The surface that the binder covers is a two-part face of a putative quinol monooxygenase from Oxalobacteraceae: one side of a helix, a short loop after it, and the strand that follows. Greasy side chains run through the middle of this face, and charged and polar ones lie around them. The binder is an 87-residue minibinder that meets the face with a loop near its start and two of its helices. All structures here are computed, and each change in binding reflects how a structure prediction model scores the variant's interface, not a laboratory measurement.

The target sequence is: MQELIVIATLSAKPGHEAVIKAAVERIVPPTRAEDGCTRYDPHIDLEHPGRYVIVEAWRDAEAHQRHLATPHFLELVKTIDGLADIQILKLNQLL

The starting binder sequence is: QSDMNRYRGQPMGAMGVILQALGDTYESLLRIGTPEAKRVARELERLYEEADRAHREGRANLDYAIEVHVRYAALLEEVRAEEARRR

Folding the sequences together gives this model.
């Protein structure tokens, strides 16, 4: 069974970088505790201040769907509303 | 092109990410194809269509997005609960 790989990119609007960074930091512990989360690693884009990239691995697509339905994901959504955009890429590992 | 592809792989705000989650879950449930999964998929489709219209028409504020997310979470729990009863 191949894990689902997810790349989530959060791009803070100018002036909101610290708030978005904090929101990303807050979602990590509860996400890593979810059943089916095998990787959840936040990063800062070195060439774009205020862009944060989370590299994720999930047992399957259903585990990721459950993650998107959690209260801690809703809290992230509430925090970023009007302050950042999010892009979610879902990938199969090639090799 | 289905409406449920509108938000995939795109930068999006709060409502957009919730709409993408609904669409992804809808397609996953159709692939599972059990009667319960199909029922929930139809409910997700209805929720998606209403929320997408509201979003595109500028009627979806944050409170609306929260209500949609609450409904989404409840529908997903219906599937999990039914699967647990069948084990």
């Amino acid at each position: 069974m191949q894990e689902l790989i997810v790349i989530a990119t959060l791009s803070a609007k100018p002036g909101h970088e610290a708030v978005i960074k904090a929101a990303v930091e807050r979602i990590v512990p509860p996400t890593r505790a979810e059943d089916g989360c095998t990787r959840y690693d936040p990063h800062i884009d070195l060439e774009h201040p205020g862009r944060y990239v989370i590299v994720e691995a999930w047992r399957d697509a259903e585990a990721h769907q459950r993650h998107l339905a959690t209260p801690h994901f809703l809290e992230l959504v509430k925090t970023i509303d009007g302050l950042a955009d999010i892009q979610i890429l879902k990938l199969n590992q090639l090799l | 092109q289905s409406d449920m592809n509108r938000y995939r792989g795109q930068p999006m705000g709060a409502m957009g990410v919730i709409l993408q989650a609904l669409g992804d879950t809808y397609e996953s449930l159709l692939r599972i194809g059990t009667p319960e999964a199909k029922r929930v998929a139809r409910e997700l489709e209805r929720l998606y269509e209403e929320a997408d219209r509201a979003h595109r028409e500028g009627r979806a504020n944050l409170d609306y997005a929260i209500e949609v997310h609450v409904r989404y979470a409840a529908l997903l729990e219906e599937v999990r609960a039914e699967e647990a009863r069948r084990r």

On the target, the helix offers Leu68, Ala69, Phe73, Leu74 and Val77, with Glu62, Gln65, Arg66 and Lys78 among them. Asp81 sits in the loop, and the strand presents Ile86, Gln87, Ile88 and Lys90. In the starting binder, the loop residues Gly9 and Met12 run along the target's strand, helix 2 places Val17 against Phe73 and Ile86, and Asp24 forms a salt bridge with Lys90. Helix 4 lies along the target's helix, with His69 near its middle. This starting design is the first current lead.

The first mutant combines four swaps, A14S in helix 2 and Y72F, R80L and A81R in helix 4, and it comes out ahead in the prediction. Ser14 keeps the old contact with the target's Asp81 and adds a hydrogen bond to it. Phe72 still rests on Ala69 but loses the tyrosine's hydrogen bond to the backbone of Gln65. Residue 81 has no steady target contact either way. Leu80 still covers the target's Arg66, and removing arginine's like charge there may help, though the four swaps cannot be separated. All four carry forward in the new current lead.

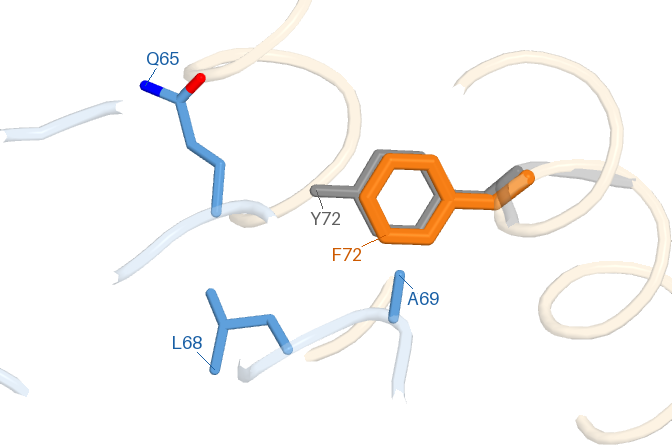
Close-up of Y72F, with the old side chain in gray, the new one in orange and the target's Gln65, Leu68 and Ala69 in blue. Only one of the repeated predictions is pictured each time, with dashes for its possible hydrogen bonds; the text counts only contacts that most of the models share.

The next mutant makes one swap in the binder's loop, Q10R, and the modelled interaction stays about the same. Gln10 has only slight contact with the target's Ile86 and Gln87, and Arg10 has no more. A side chain with so little to hold probably has little to lose, so the current lead stands.

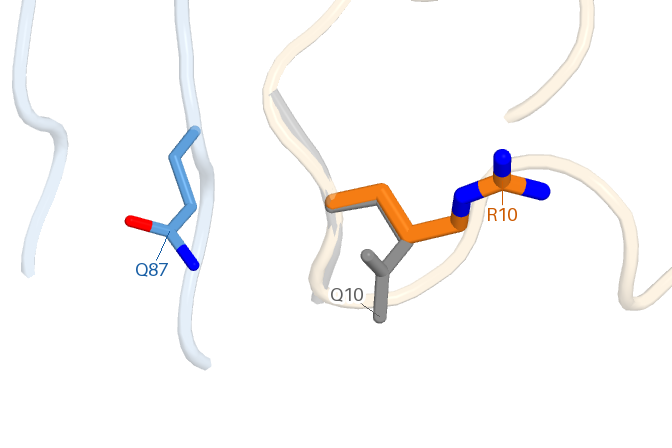
Close-up of Q10R beside the target's Gln87.

Two positions along the same loop, the swap M12F gives a mutant that comes out behind in the prediction. The backbone of residue 12 keeps its hydrogen bond with the backbone of the target's Ile86, so that link is not what changes. What goes is the methionine side chain's contact with Ile88. The flexible methionine probably suits this spot better than a rigid aromatic ring. Met12 stays.

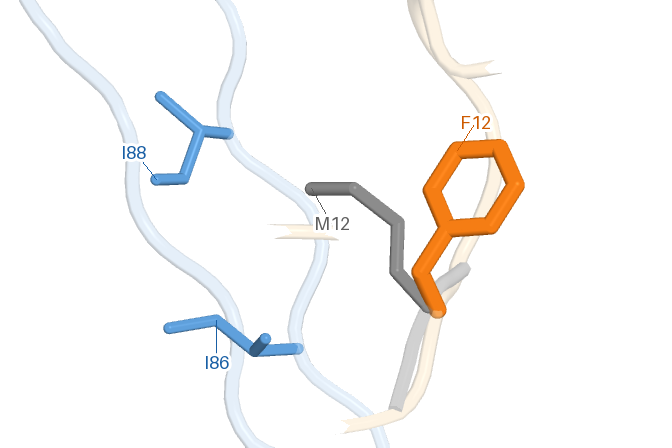
Close-up of M12F near the target's Ile86 and Ile88.

In helix 4, the single swap H69M makes the modelled interaction much weaker. His69 lies over the target's Ala69 and Leu74, and its side chain hydrogen-bonds to the backbone of Leu68. Met69 reaches Phe73, Leu74 and Val77, a greasy set of neighbors, but it cannot replace that hydrogen bond, which is the likeliest reason for the drop. Met12, far away in sequence, also loses its contact with Ile88. His69 is kept.

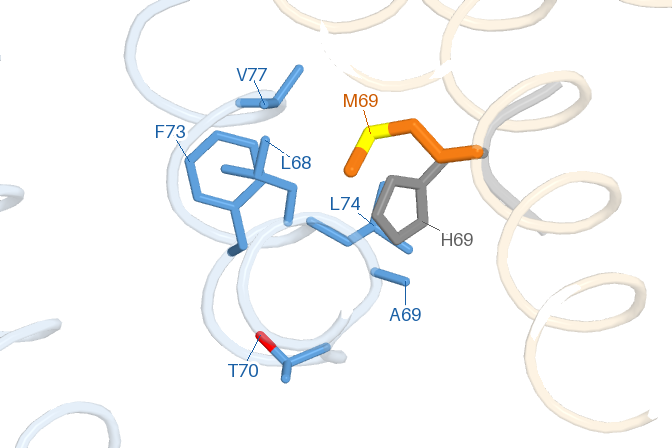
Close-up of H69M among the target's Leu68, Ala69, Thr70, Phe73, Leu74 and Val77.

Another mutant joins S14V in helix 2 to I66V, L76K and L80N in helix 4, and it falls far behind the current lead in the prediction. Lys76 gains a salt bridge with the target's Glu62 and touches Gln65, Arg66 and Ala69, while Val66 holds the same neighbors as Ile66. Against that, Val14 meets Val77, Ile80 and Asp81 without serine's hydrogen bond, Asn80 has only slight contact with Glu62 and Arg66, and Met12 again loses Ile88. The missing hydrogen bond at residue 14 may matter, but the swaps came together and none can be singled out. None is kept.

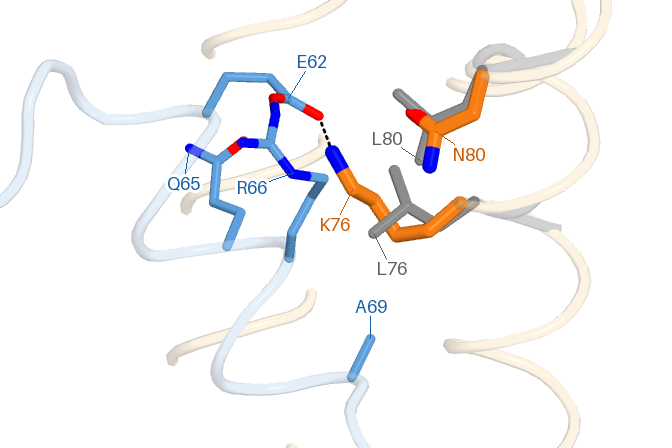
Close-up of L76K and L80N near the target's Glu62, Gln65, Arg66 and Ala69.

The swap M15Q, near the start of helix 2, is tried alone, and this mutant comes out ahead in the prediction. Neither Met15 nor Gln15 has a steady contact with the target. The changes appear around it: Ser14's side chain now hydrogen-bonds to the backbone of Val77, and Pro11 settles against Gln87, while Leu62 loses Lys78 and His69 loses Leu74. These gains and losses do not clearly explain the result. M15Q joins the earlier four swaps in the current lead.

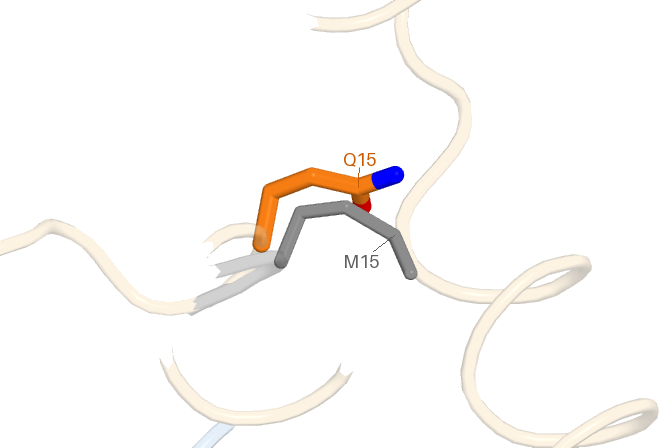
Close-up of M15Q, where no target residue is close enough to be drawn.

Against this new background, Q10R is tested again, and the modelled interaction is once more about the same. Arg10 has the same slight contact with the target's Ile86 and Gln87 that Gln10 has. In helix 4, Glu77 gains some contact with Arg66, with no visible effect on the outcome. The position appears tolerant in both backgrounds, and Gln10 remains.

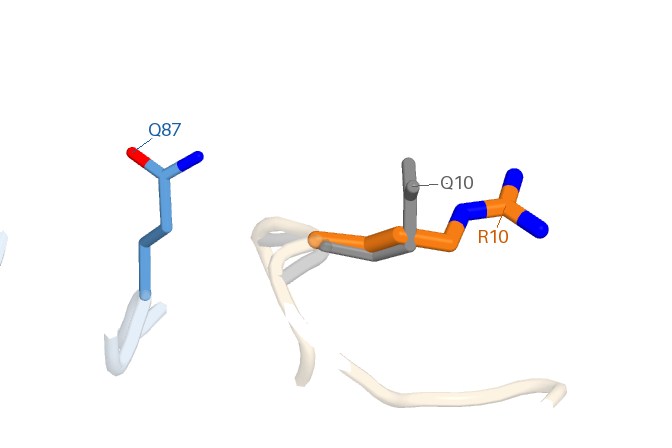
Close-up of Q10R in the background that contains Gln15, beside the target's Gln87.

The mutant with S14F and V17M in helix 2 and V70L and E77K in helix 4 comes out far behind in the prediction. Phe14 lies against the target's Val77, Ile80 and Ile86, but it cannot make the hydrogen bonds that Ser14's side chain makes to the backbone of Val77 and Asp81. Met17 keeps Phe73 and Ile86 and adds Ile88, and Leu70 gains Ala69 and Leu74. Lys77 loses the salt bridge with Arg66. More greasy contact evidently does not make up for what is lost, perhaps chiefly serine's hydrogen bonds, though the swaps are not isolated. The current lead is unchanged.

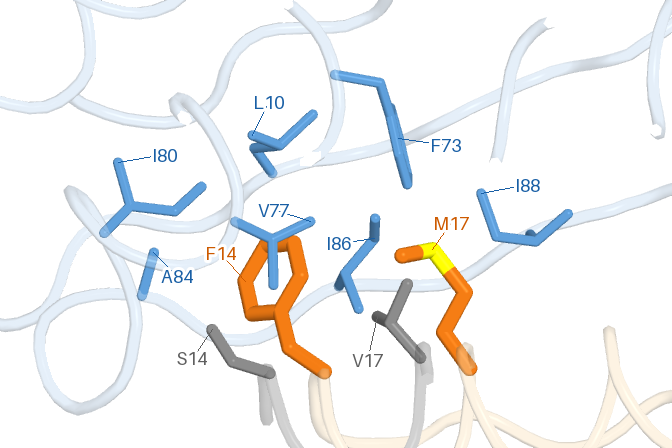
Close-up of S14F and V17M near the target's Leu10, Phe73, Val77, Ile80, Ala84, Ile86 and Ile88.

Four smaller or greasier replacements, I18A, V70A, A73S and E77I, make up the next mutant, and its modelled interaction is much weaker. Ile18 in helix 2 rests on the target's Val77, and Ala18 is too short to keep a steady contact. Ile77 gives up the salt bridge with Arg66, while residues 70 and 73 have only slight contact to begin with. The shortened side chain at 18 is a reasonable suspect, but this mutant cannot prove it. The swaps are dropped.

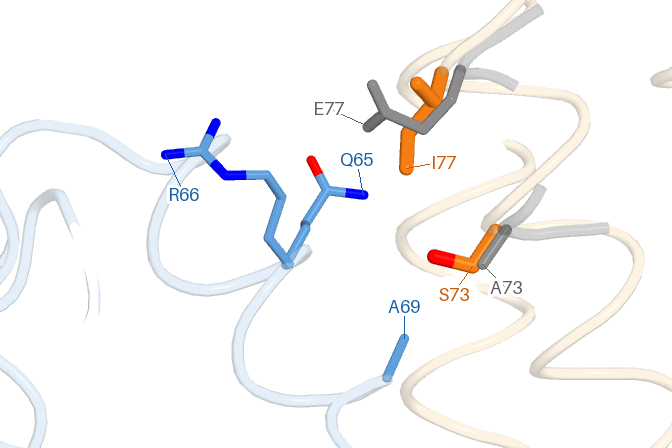
Close-up of E77I and A73S near the target's Gln65, Arg66 and Ala69.

Larger side chains arrive together in G9I, M12Y, D24W and V70Y, and this mutant comes out behind in the prediction. Ile9 keeps its backbone hydrogen bond to the target's Gln87. Tyr12 keeps its backbone link to Ile86 but, like Phe12 before it, loses Ile88. Trp24 covers Leu68, Ile88 and Lys90, yet it has no charge to pair with Lys90 as Asp24 does. That lost salt bridge may contribute, alongside the change at residue 12. The current lead keeps all four original residues.

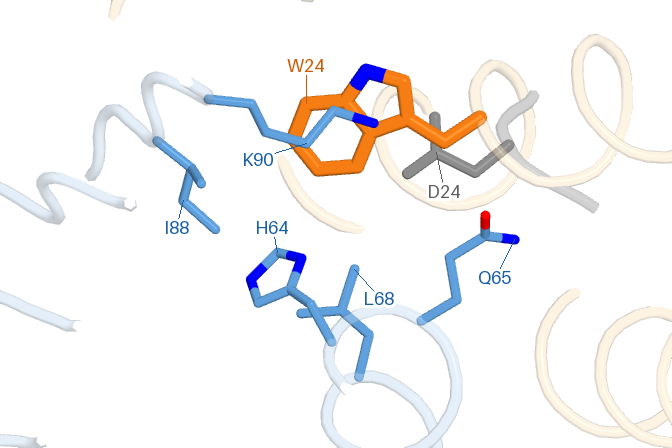
Close-up of D24W among the target's His64, Gln65, Leu68, Ile88 and Lys90.

The mutant carrying R8W, P11K, S14Q and I18A falls far behind in the prediction, and the model no longer places the binder with confidence, so its new contacts cannot be read. In the current lead, Pro11 touches the target's Gln87, Ser14 hydrogen-bonds to the backbone of Val77 and Asp81, and Ile18 covers Val77. Arg8 has no steady contact. Trimming Ile18 to alanine removes greasy surface and may be part of the cause, but the four swaps are tangled together. None is kept.

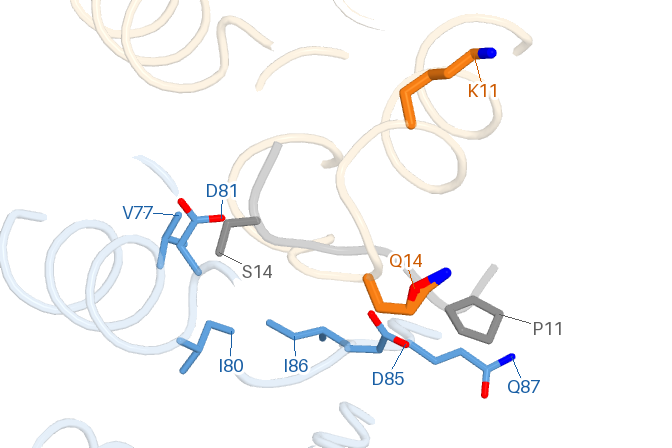
Close-up of S14Q and P11K, laid onto the earlier design's pose, near the target's Val77, Ile80, Asp81, Asp85, Ile86 and Gln87.

With M12F, I18R, T25V and H69R together, the modelled interaction is again much weaker, and the binder's placement is too uncertain to interpret. The current lead has Met12 on Ile88, Ile18 on Val77, Thr25 hydrogen-bonded to Gln65, and His69 bonded to the backbone of Leu68. I18R would bring a positive charge to greasy Val77, a plausible source of trouble, though each of the other swaps also touches a working contact. The current lead stands.

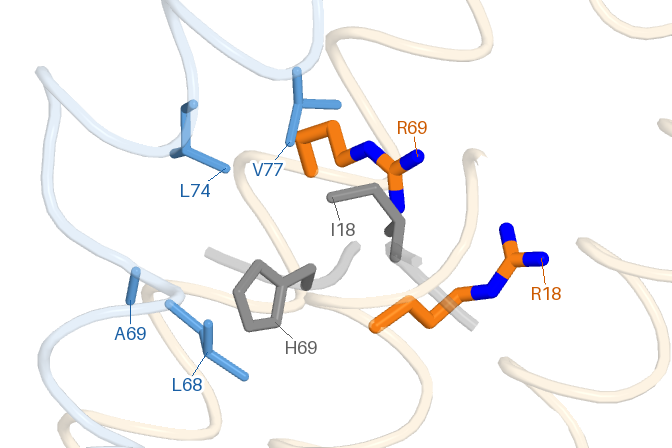
Close-up of H69R and I18R, laid onto the earlier design's pose, near the target's Leu68, Ala69, Leu74 and Val77.

The single swap Q20L, in helix 2, leaves the mutant level with the current lead in the prediction. Gln20 has no steady contact with the target, and Leu20 gains only a light touch on Leu68. Elsewhere Glu77 gains contact with Arg66 and Pro11 loses Gln87. So small a greasy gain probably adds little, and Gln20 stays.

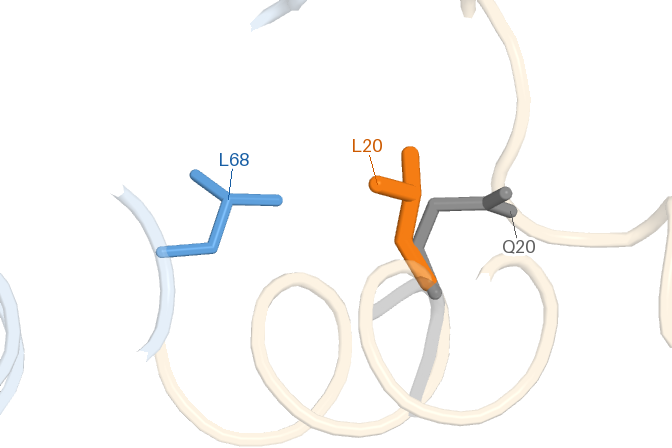
Close-up of Q20L beside the target's Leu68.

V17Q and T25P in helix 2, tried with L76E and L80F in helix 4, give a mutant that comes out far behind, with no reliable placement on the target. Val17 sits against the target's Phe73 and Ile86, and Thr25 hydrogen-bonds to Gln65, whereas Leu76 and Leu80 have only slight contacts in the current lead. A polar glutamine is a poor match for Phe73 and Ile86, which may explain part of the loss. The other swaps keep that uncertain, and all four are dropped.

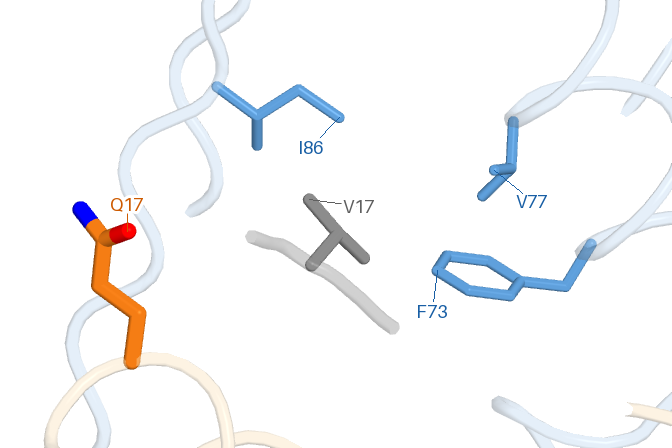
Close-up of V17Q, laid onto the earlier design's pose, near the target's Phe73, Val77 and Ile86.

In helix 4, E77R alone leaves the modelled interaction about the same. Glu77 forms a salt bridge with the target's Arg66 but also lies near the like-charged Glu62. Arg77 has no steady contact, and Asp24 loses some contact with Gln65. Losing one favorable and one unfavorable charge pairing may roughly cancel out. Glu77 remains.

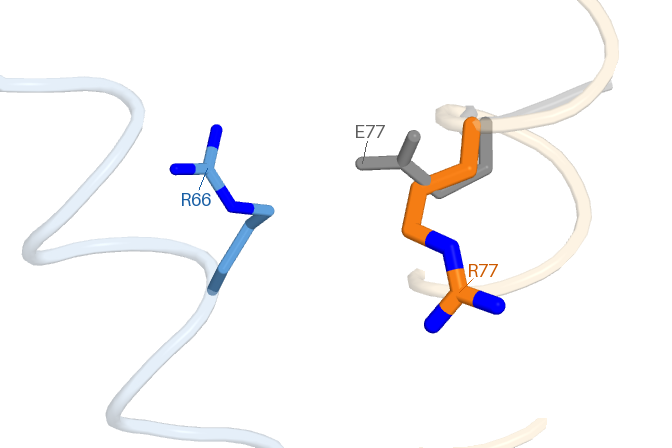
Close-up of E77R near the target's Arg66.

The mutant with G13W, D24F, L62E and H69N falls far behind in the prediction, and its pose cannot be trusted. In the current lead, Gly13 lies close to the target's Ala84 and Asp85, Asp24 pairs with Lys90, Leu62 covers Val77 and Asp81, and His69 bonds to the backbone of Leu68. L62E would set a negative charge near Asp81, a likely source of repulsion, but several useful contacts are disturbed at once. Nothing carries forward.

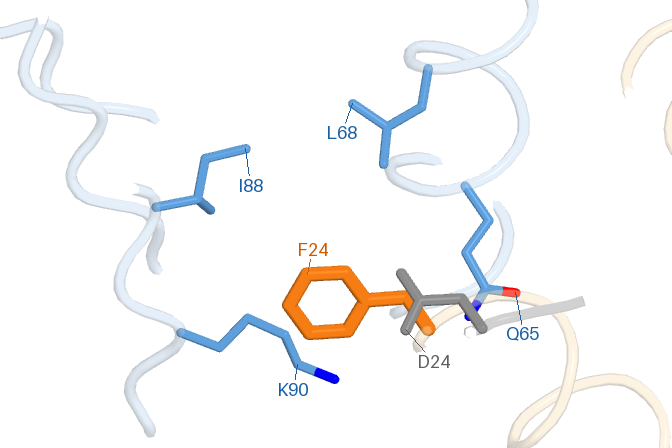
Close-up of D24F near the target's Gln65, Leu68, Ile88 and Lys90.

Next come Q10Y, S14W, T25L and E77D, and together they make the modelled interaction much weaker. The binder shifts on the target. Trp14 still touches Val77 and Asp81 and hydrogen-bonds to Asp81, but Gly9 loses its backbone bond to Gln87, Val17 trades Phe73 for Ile88, and Ile18 leaves Val77. Leu25 rests on Gln65 without threonine's hydrogen bond. The bulk of tryptophan may force the shift, though that is not isolated. The current lead is unchanged.

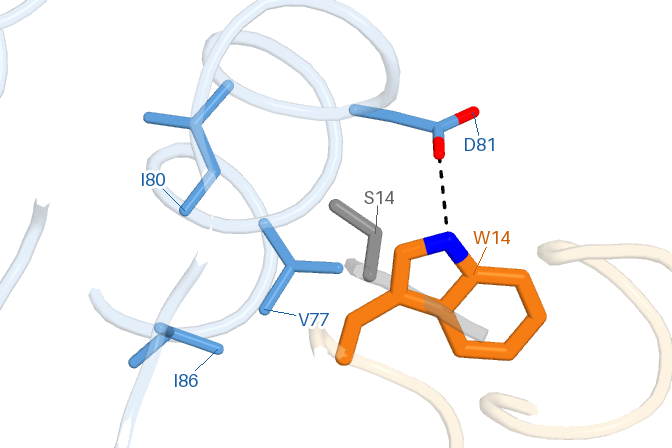
Close-up of S14W near the target's Val77, Ile80, Asp81 and Ile86.

S14G, A21K and D24Q in helix 2, with L80P in helix 4, produce a mutant that comes out far behind, again without a dependable pose. Gly14 has no side chain to make serine's hydrogen bonds to the target's backbone at Val77 and Asp81, which may be one cause. A21K also puts a charge where alanine rests on Leu68, and D24Q removes the charge that pairs with Lys90. The swaps cannot be told apart, and none is kept.

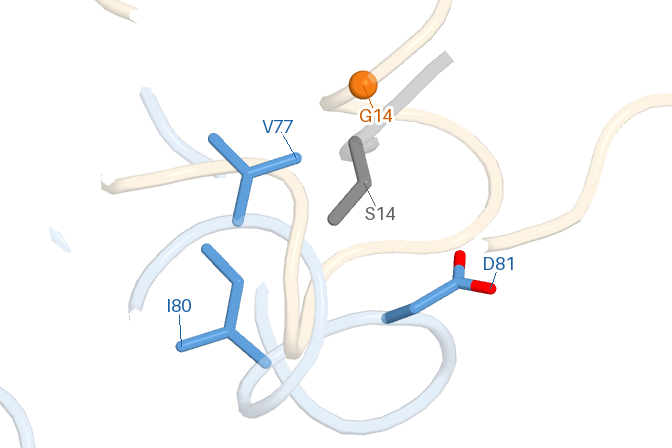
Close-up of S14G, laid onto the earlier design's pose, near the target's Val77, Ile80 and Asp81.

The single swap R46A, in helix 3, gives a mutant that matches the current lead in the prediction. Neither Arg46 nor Ala46 has a steady contact with the target, and no other contact changes. A position this far from the interface probably has little direct say in binding, so Arg46 stays.

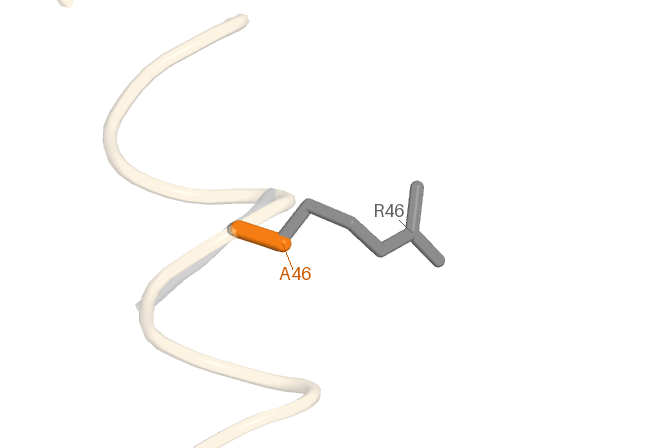
Close-up of R46A, where no target residue is close enough to be drawn.

The trials end with the current lead as the overall best: the starting binder plus A14S, M15Q, Y72F, R80L and A81R. It comes out ahead of the start in the prediction, and its modelled interface is confident.

The final binder sequence is: QSDMNRYRGQPMGSQGVILQALGDTYESLLRIGTPEAKRVARELERLYEEADRAHREGRANLDYAIEVHVRFAALLEEVLREEARRR

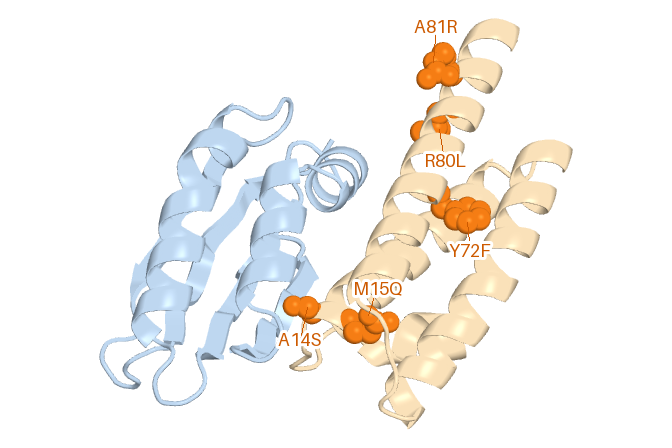
The whole final complex, with the target in pale blue, the binder in pale orange and the side chains that differ from the start as orange spheres.

For this target, the predictions favor a binder that combines greasy contacts with a few well-placed polar ones. The clearest lesson is at residue 69, where histidine bonds to the backbone of the target's Leu68: methionine alone costs a great deal, and arginine and asparagine appear only in mutants that fail. At residue 12, methionine reaching Ile88 is favored over phenylalanine, and tyrosine loses the same contact in a mixed mutant.

Other preferences are less certain because the swaps came in groups. A small serine at 14, able to hydrogen-bond around Val77 and Asp81, looks better than the valine, phenylalanine, glutamine, tryptophan or glycine tried there. Greasy side chains at 17, 18 and 62 suit Phe73, Val77 and Ile86, and a negative charge at 24 suits Lys90. It seems wise to avoid placing charge against the greasy center, trimming Ile18, or giving up hydrogen bonds for bulk.

Residues 10, 20, 46 and 77 each accept the one swap tested alone, so they offer room for change but little sign of gain. M15Q is a reminder that a residue without steady target contact can still shift the prediction, for reasons the contacts do not settle.